Interface mutations in a nanobody designed against a Listeriaceae HTH crp-type protein

The target was an HTH crp-type domain-containing protein from Listeriaceae.

Target sequence: MDYLAINKLLIRDKTILQSIINSSDFQDDLLETIVVRKGDRIVQDKIQHIYIIEEGLIAKIFTHNKNIEKNICQAFLSETDVIWSNQFISDSKVSFEPLSTAVLKKIDANIFYNVLATHPFFTDVLLESLNRNEELAQLYAKQFQYELQDRILMLFEQLGTQISQQKFILPKGLDAHYIAAYCGVSRVSVNRVLRELKGINLLEKNNKGSLEFRKHKII

Starting nanobody: QVQLVESGGGVVQPGRSLRLSCAASGFPFEFYIMGWYRQAPGKQRELVASINGDGSYTNYADSVKGRFTISRDNSKNTMYLQMNSLKPEDTAVYYCAKLPLLRPLRPDYWGQGTQVTVSS

The two are predicted to dock like this:
């Protein structure tokens, strides 16, 4: 791995893959831009496409056959994250649900792998993806070391966009349903915590209707 | 599980300094008000100093103002108490404490305590 060459790629782009697909050598017409909205689902069973997130937040959901309240959200995917083809790994029931309007790049999986396999940074892209998956898996697993209130606070800091030293804007569509699915608890339990946070002014709606999260400031 | 572990106590002469540390784990440290309390023999446990999550606000008991400084390093999940110009009346067991978010008037978790003795 040539760290100097990789560092030069990452000056402009957040990931090695983004640098490759934004390069002048990459064939732009292989990527289709699609827009997905709340209520849409990408079911990754035998579909042979790769999706690259450009905007928005998407929940990775392990679906329960008969009870949506037993669905598990393992991760929230954001800009530059990749929904990989599932054709090599397992026959699991995974769906990807946008929390609000999201923009994706879509490409046939076989074409994508064939094009990427000839690139000198192919192995580095795979390692980048594996490291990202490990990071998300660790965040998911480590949350269970904490009480529910703390897990929700940590999730808000993870997903929020910092707008000042103490304040974050939470993603649109992040509601009790997705929080409960991530935390492995009931929506009632999540709503109780959300009401408590609002009661002590750590969580409030701003003038634009977005939720603002405040880290603890003063008494 | 919340754990608070104090260190840095000892025996010192009047006028000297000590620095106490509190290592915290099991909760997102930076979200919580933390405090130092002390208990002298035969007395009730009393607040010495408190500090909010980002360290921007501190509060001190009148008896220690100007001599003690509370601080925290959120990257190390550690709170400190710098105790200067120590007096025999500062002799006590010093406890690290975590305050709850909803009603931060009483700690919900305590450390084991560290003994500070100021004597000639």
């Amino acid at each position: 791995m040539d760290y100097l060459a990789i560092n030069k790629l990452l000056i402009r782009d957040k990931t090695i893959l983004q640098s490759i697909i934004n390069s002048s050598d990459f064939q732009d017409d292989l990527l289709e831009t699609i827009v997905v909205r709340k209520g849409d689902r990408i079911v990754q069973d035998k579909i042979q496409h790769i999706y690259i997130i450009e905007e928005g937040l998407i929940a990775k959901i392990f679906t329960h056959n008969k009870n949506i309240e037993k669905n598990i959200c393992q991760a929230f995917l954001s800009e530059t994250d990749v929904i990989w083809s599932n054709q090599f790994i397992s026959d699991s029931k995974v769906s990807f649900e946008p929390l609000s309007t999201a923009v994706l790049k879509k490409i046939d999986a076989n074409i994508f792998y064939n094009v990427l396999a000839t690139h000198p940074f192919f192995t580095d892209v795979l390692l980048e993806s594996l490291n990202r998956n490990e990071e998300l898996a660790q965040l998911y697993a480590k949350q269970f070391q904490y009480e529910l209130q703390d897990r929700i606070l940590m999730l808000f800091e993870q997903l929020g966009t910092q707008i000042s030293q103490q304040k974050f804007i939470l993603p649109k569509g992040l509601d009790a349903h997705y929080i409960a699915a991530y935390c492995g608890v009931s929506r009632v339990s999540v709503n109780r915590v959300l009401r408590e946070l609002k009661g002590i002014n750590l969580l409030e709606k701003n003038n634009k209707g977005s939720l603002e999260f405040r880290k603890h400031k003063i008494i | 599980q919340v754990q608070l572990v104090e260190s840095g106590g000892g025996v010192v002469q009047p006028g000297r300094s000590l620095r106490l540390s509190c290592a915290a784990s099991g909760f997102p440290f930076e979200f919580y008000i933390m405090g130092w309390y002390r208990q002298a023999p035969g007395k009730q446990r009393e607040l010495v100093a408190s500090i909010n999550g980002d360290g921007s606000y501190t509060n001190y008991a009148d008896s220690v103002k100007g001599r003690f400084t509370i601080s925290r390093d959120n990257s190390k999940n550690t709170m400190y108490l710098q105790m200067n110009s120590l007096k025999p009346e500062d002799t006590a067991v010093y406890y690290c404490a975590k305050l709850p978010l909803l009603r931060p008037l009483r700690p919900d978790y305590w450390g084991q305590g560290t003994q500070v003795t100021v004597s000639s």

All structures and binding effects described here were computed from predicted complexes, not measured.

Trial 1 made Y32N in CDR1 of the starting nanobody, the first reference (numbering is sequential along each chain). The tyrosine had hydrogen-bonded to target Q149 and D150 and rested against D150. With Y32N introduced, the predicted complex was weaker. No reliable binding pose emerged, perhaps because asparagine, although polar, was too short to reach the same partners.

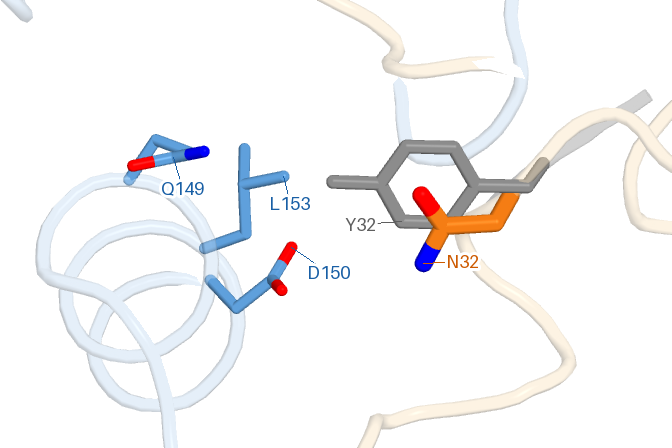
Y32N beside target Q149, D150 and L153, with the old side chain in gray, the new one in orange and target residues in blue. Throughout, dashed lines are the polar contacts of just the one model drawn; the text goes by what most predictions agree on, which may be fewer bonds.

Trial 2 made L102F in CDR3, where the leucine lay against E196 and I200 on a target helix. L102F appeared beneficial to predicted binding and became the reference. The ring kept both contacts and also reached target Q149 and L197. That broader coverage probably outweighed the packing lost elsewhere, between binder Y57 and target I218 and between binder L101 and target Q149 and L202.

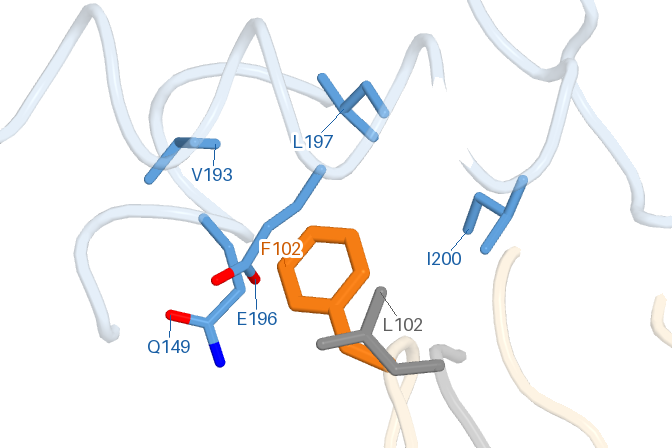
L102F among target Q149, E196, L197 and I200.

Trial 3 made P28N, replacing a CDR1 proline nestled against target Y146, D150 and M154. The change was predicted to hurt binding badly, and the nanobody could no longer be placed with confidence. Proline offers a compact nonpolar surface and restrains the backbone, and asparagine may have given up both advantages.

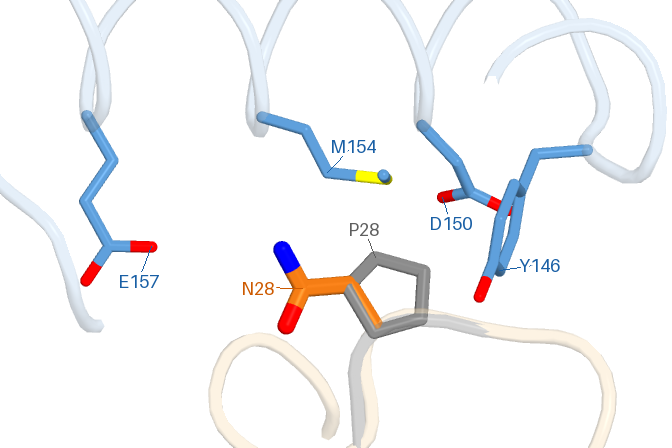
P28N, overlaid on the reference pose, with target Y146, D150 and M154.

Trial 4 repeated Y32N, now with F102 present. In this reference the tyrosine leaned on target D150 and hydrogen-bonded to it. In short, much worse binding was expected. Again there was no trustworthy pose, which suggested that the added CDR3 packing could not stand in for the tyrosine.

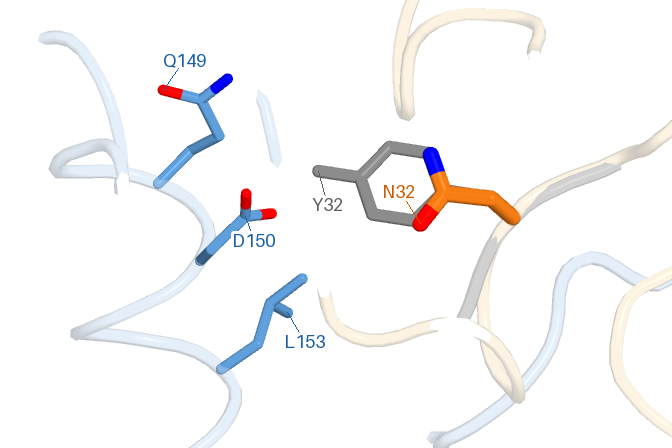
Y32N, overlaid on the reference pose, with target Q149, D150 and L153.

Trial 5 made Y57S in CDR2. This tyrosine had originally touched the target's last two residues but had no consistent partner in the current reference. The computed verdict was beneficial, and Y57S joined L102F in the reference. The serine sat against target I219 and hydrogen-bonded to its backbone. A small hydroxyl side chain could presumably approach the chain end more easily than a bulky ring.

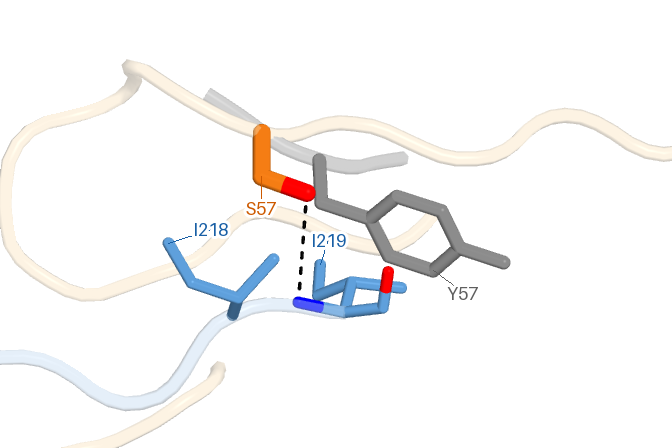
Y57S next to target I218 and I219.

Trial 6 made L101W in CDR3. The leucine contacted target L153 and I200, while its backbone hydrogen-bonded to target K217. When tryptophan was introduced, the modelled complex was weaker. The indole touched both hydrophobic partners and added target L197, but the backbone hydrogen bond disappeared. Accommodating so large a ring may have shifted the loop.

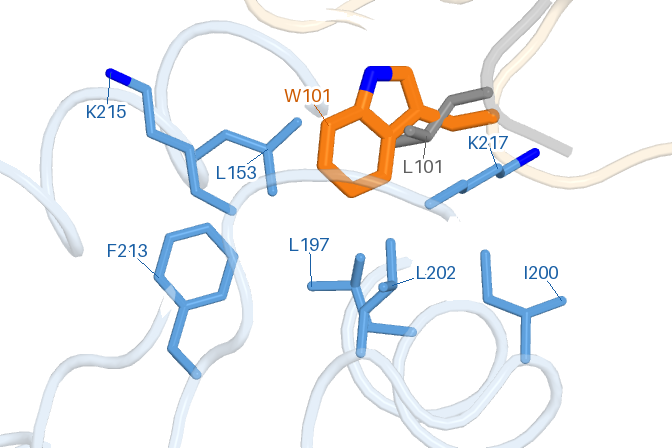
L101W among target L153, L197, I200 and K217.

Trial 7 made F31A, removing a CDR1 ring that lay among target L153, E157, F213 and K215. F31A appeared strongly detrimental in the prediction, which gave no dependable pose. A methyl group probably could not fill a site where the ring had spanned a target helix, strand and loop.

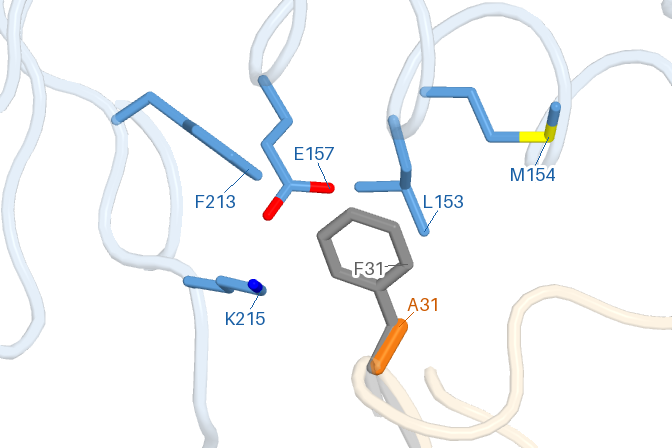
F31A, overlaid on the reference pose, with target L153, E157, F213 and K215.

Trial 8, F31H+D54N, changed the same ring along with a CDR2 aspartate that hydrogen-bonded to target Q166 and touched H216. The pair hurt predicted binding severely. Binder H31 kept the ring's neighbours and even added hydrogen bonds to target E157 and the K215 backbone, while binder N54 stayed against H216 but lost the Q166 bond. New hydrogen bonds do not always repay the cost of taking a polar ring out of water, though either mutation could have been responsible here.

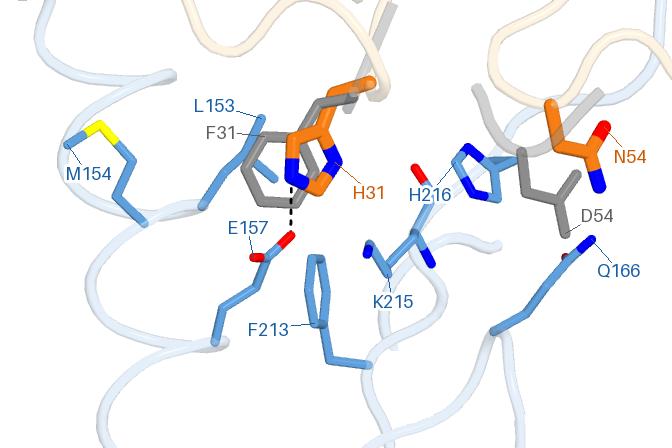
F31H+D54N with target L153, E157, Q166, F213, K215 and H216.

Trial 9 made I51N+L105N at the edge of the interface, where I51 in CDR2 only grazed target I219 and L105 in CDR3 only grazed target K217. The prediction came back favourable, and both mutations entered the reference. Binder N51 still just brushed I219, N105 had no lasting target contact, and N52 lost its packing against I219. These contacts did not explain the gain, and neither mutation could be credited alone.

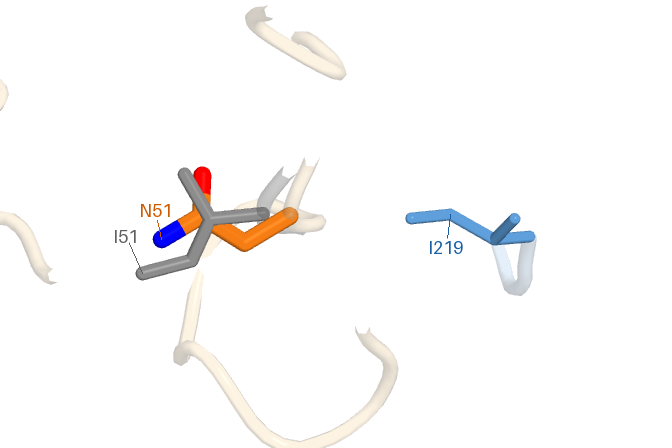
I51N beside target I219.

Trial 10 made E30D+L101G. Binder E30 lay against target K215 and formed a salt bridge with it, hydrogen-bonded through its backbone to target H216, and sat near the like-charged target E157. Binder L101 still engaged target L153, I200 and K217. With both mutations in place, the predicted complex was far weaker, and its geometry was uncertain. Glycine removes the hydrophobic side chain and loosens the loop, while the shorter aspartate might strain the salt bridge, but the two effects were not separated.

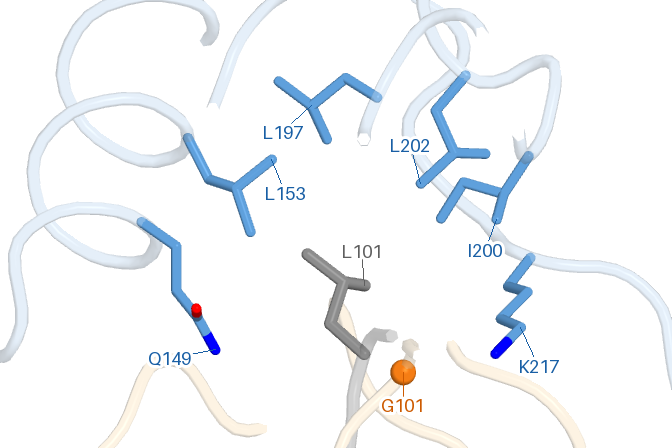
L101G, overlaid on the reference pose, with target L153, I200 and K217.

Trial 11 made N52W, replacing a CDR2 asparagine that hydrogen-bonded to the backbone of target K217. N52W appeared detrimental to modelled binding. The tryptophan traded that bond for contact with target I219. In CDR1, P28 also lost target Y146, and E30 lost its packing against target K215 and its backbone bond to H216. The extra bulk may have nudged the nanobody out of its seat.

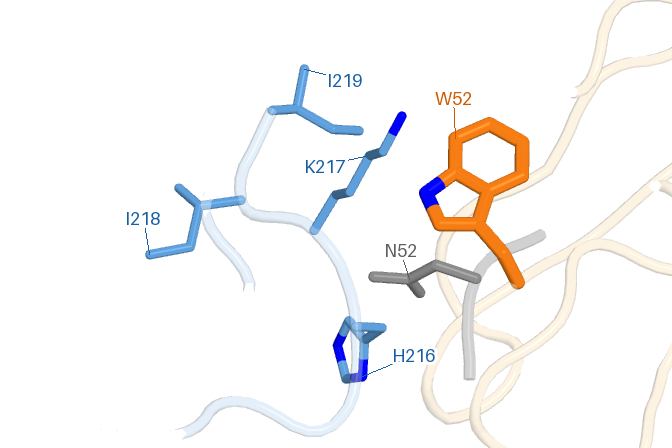
N52W beside target H216, K217, I218 and I219.

Trial 12 made L101F+F102Y. In the binder, the L101 side chain met target L153 and I200, and F102 covered target Q149, E196, L197 and I200. The change was computed to hurt binding greatly. Binder F101 added target L197 and L202 but lost the backbone bond to K217, as tryptophan had. Binder Y102 hydrogen-bonded to Q149 and E196 but left L197 and I200, and the salt bridge from binder E30 was also lost. The hydroxyl may have drawn the ring off the hydrophobic surface, or the larger neighbour may have crowded it out.

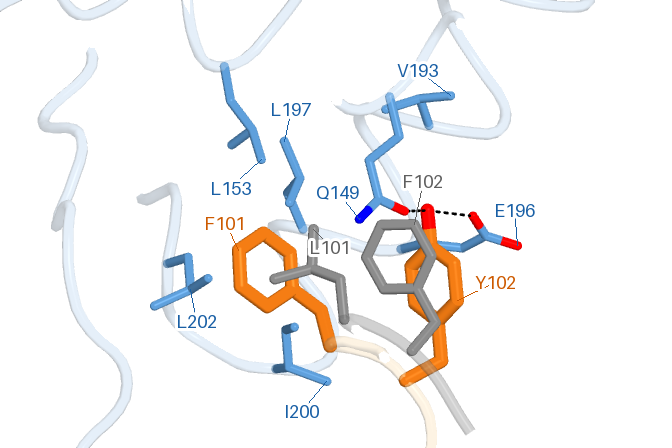
L101F+F102Y among target Q149, L153, E196, L197, I200 and L202.

Trial 13 made Y32F, removing only the hydroxyl from the tyrosine that hydrogen-bonded to target D150. The short version was much worse predicted binding. The ring still rested on D150, and binder N52 regained contact with target I219, but the hydrogen bond was gone. Together with Y32N, this suggested that the position needed both the hydroxyl and the ring that carried it to the carboxylate.

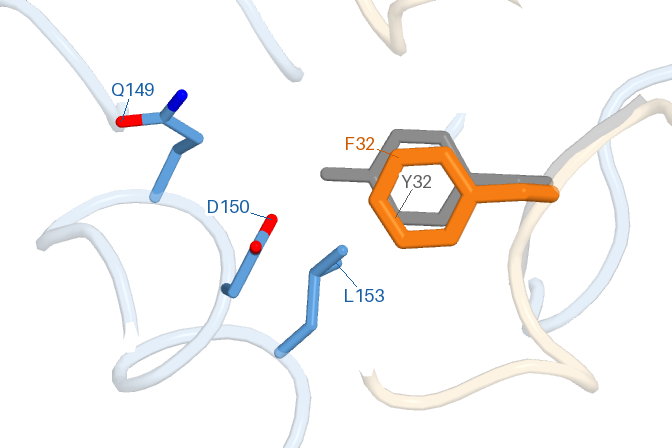
Y32F beside target Q149, D150 and L153.

Trial 14 made L101S+F102L, shrinking the two CDR3 side chains that together covered target Q149, L153, E196, L197 and I200. The computed verdict was strongly detrimental, with no convincing pose. Leucine had already fared worse than phenylalanine at position 102, and serine at 101 presumably stripped away more hydrophobic contact.

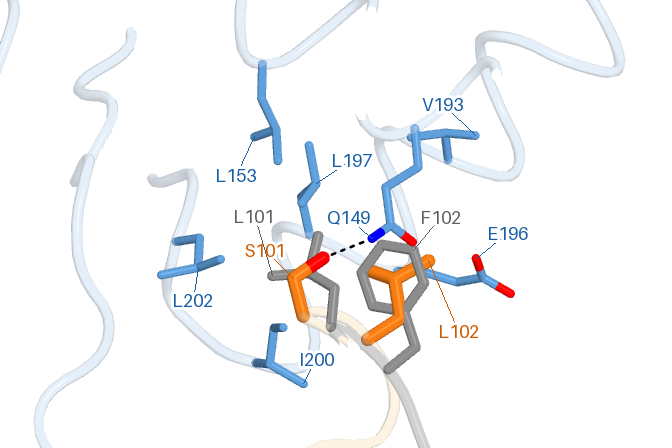
L101S+F102L with target Q149, L153, E196, L197 and I200.

Trial 15 made F102V, replacing the ring that spanned target Q149, E196, L197 and I200. With valine there, the modelled complex was weaker. It only skimmed I200. Binder L101 exchanged target L153 for L202, binder I33 lost target K217, and binder E30 lost its salt bridge, although binder N52 picked up target I219. Valine was probably too short to cover this surface, and the effects seemed to spread to the other loops.

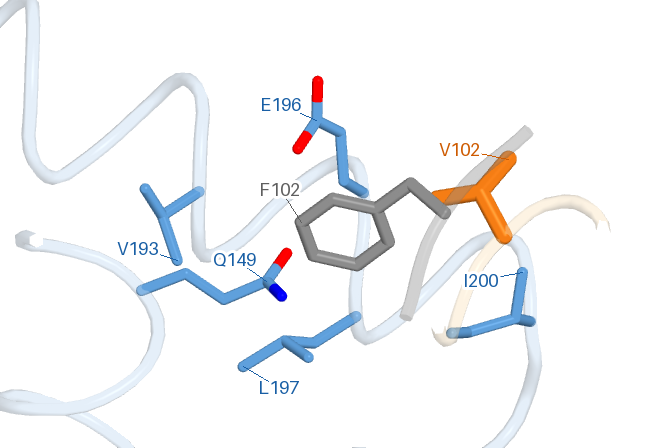
F102V among target Q149, E196, L197 and I200.

Trial 16 made G26R+N51I, changing a CDR1 glycine that just brushed target Y146 and restoring isoleucine where N51 grazed target I219. The pair appeared inconsequential for predicted binding, so the reference stood. Binder R26 found no steady partner, I51 remained marginal, and N52 gained contact with I219. This hinted that L105N mattered more than I51N in trial 9, although G26R could have masked a difference.

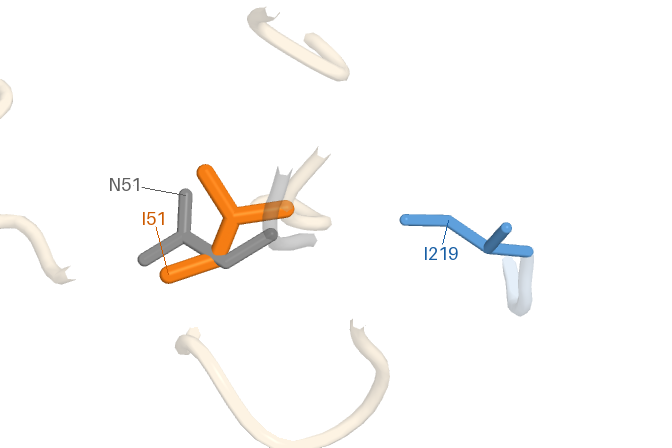
N51I beside target I219.

Trial 17 made L101S alone, at the leucine that touched target L153 and I200 and hydrogen-bonded through its backbone to K217. The change was predicted to hurt binding sharply, and no reliable pose remained even with F102 intact. Losing the leucine's hydrophobic surface was the likely cause, and could by itself have accounted for trial 14.

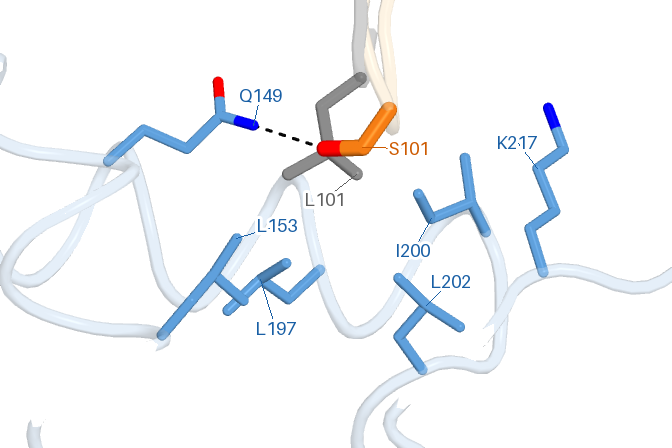
L101S with target L153, L197, I200 and K217.

The best design in the series was the reference from trial 9, carrying I51N+Y57S+L102F+L105N. Its predicted binding was far better than that of the starting nanobody, though confidence in the modelled interface was only moderate.

Final nanobody: QVQLVESGGGVVQPGRSLRLSCAASGFPFEFYIMGWYRQAPGKQRELVASNNGDGSSTNYADSVKGRFTISRDNSKNTMYLQMNSLKPEDTAVYYCAKLPLFRPNRPDYWGQGTQVTVSS

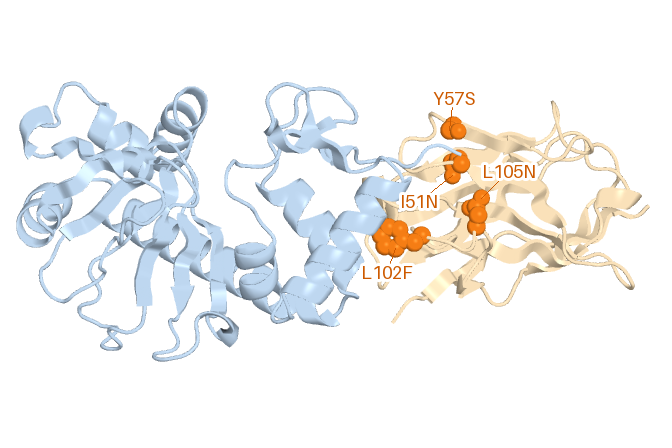
The whole final complex, with the target in pale blue, the nanobody in pale orange and the side chains that differ from the start as orange spheres.

Against this target, the predictions favoured a binder anchored through CDR1 and CDR3. In CDR1 that meant proline at 28 against target Y146, D150 and M154, phenylalanine at 31 in the site around target L153 and F213, and tyrosine at 32 with its hydroxyl on target D150. In CDR3 it meant leucine at 101, which covered target L153 and I200 while keeping a backbone bond to K217, and phenylalanine at 102 across target Q149, E196, L197 and I200.

Along the target's C-terminal tail, the predictions preferred small polar CDR2 residues that hydrogen-bond to backbone, with binder N52 on K217 and binder S57 on I219. The best design also paired binder E30 with target K215, and binder D54 and S56 with target Q166, though none of these was tested alone. The changes the predictions argued against were shrinking the hydrophobic anchors or swapping them for small polar residues, removing the Y32 hydroxyl, and placing bulky aromatics at binder positions 52, 57 or 101, even where they added contacts.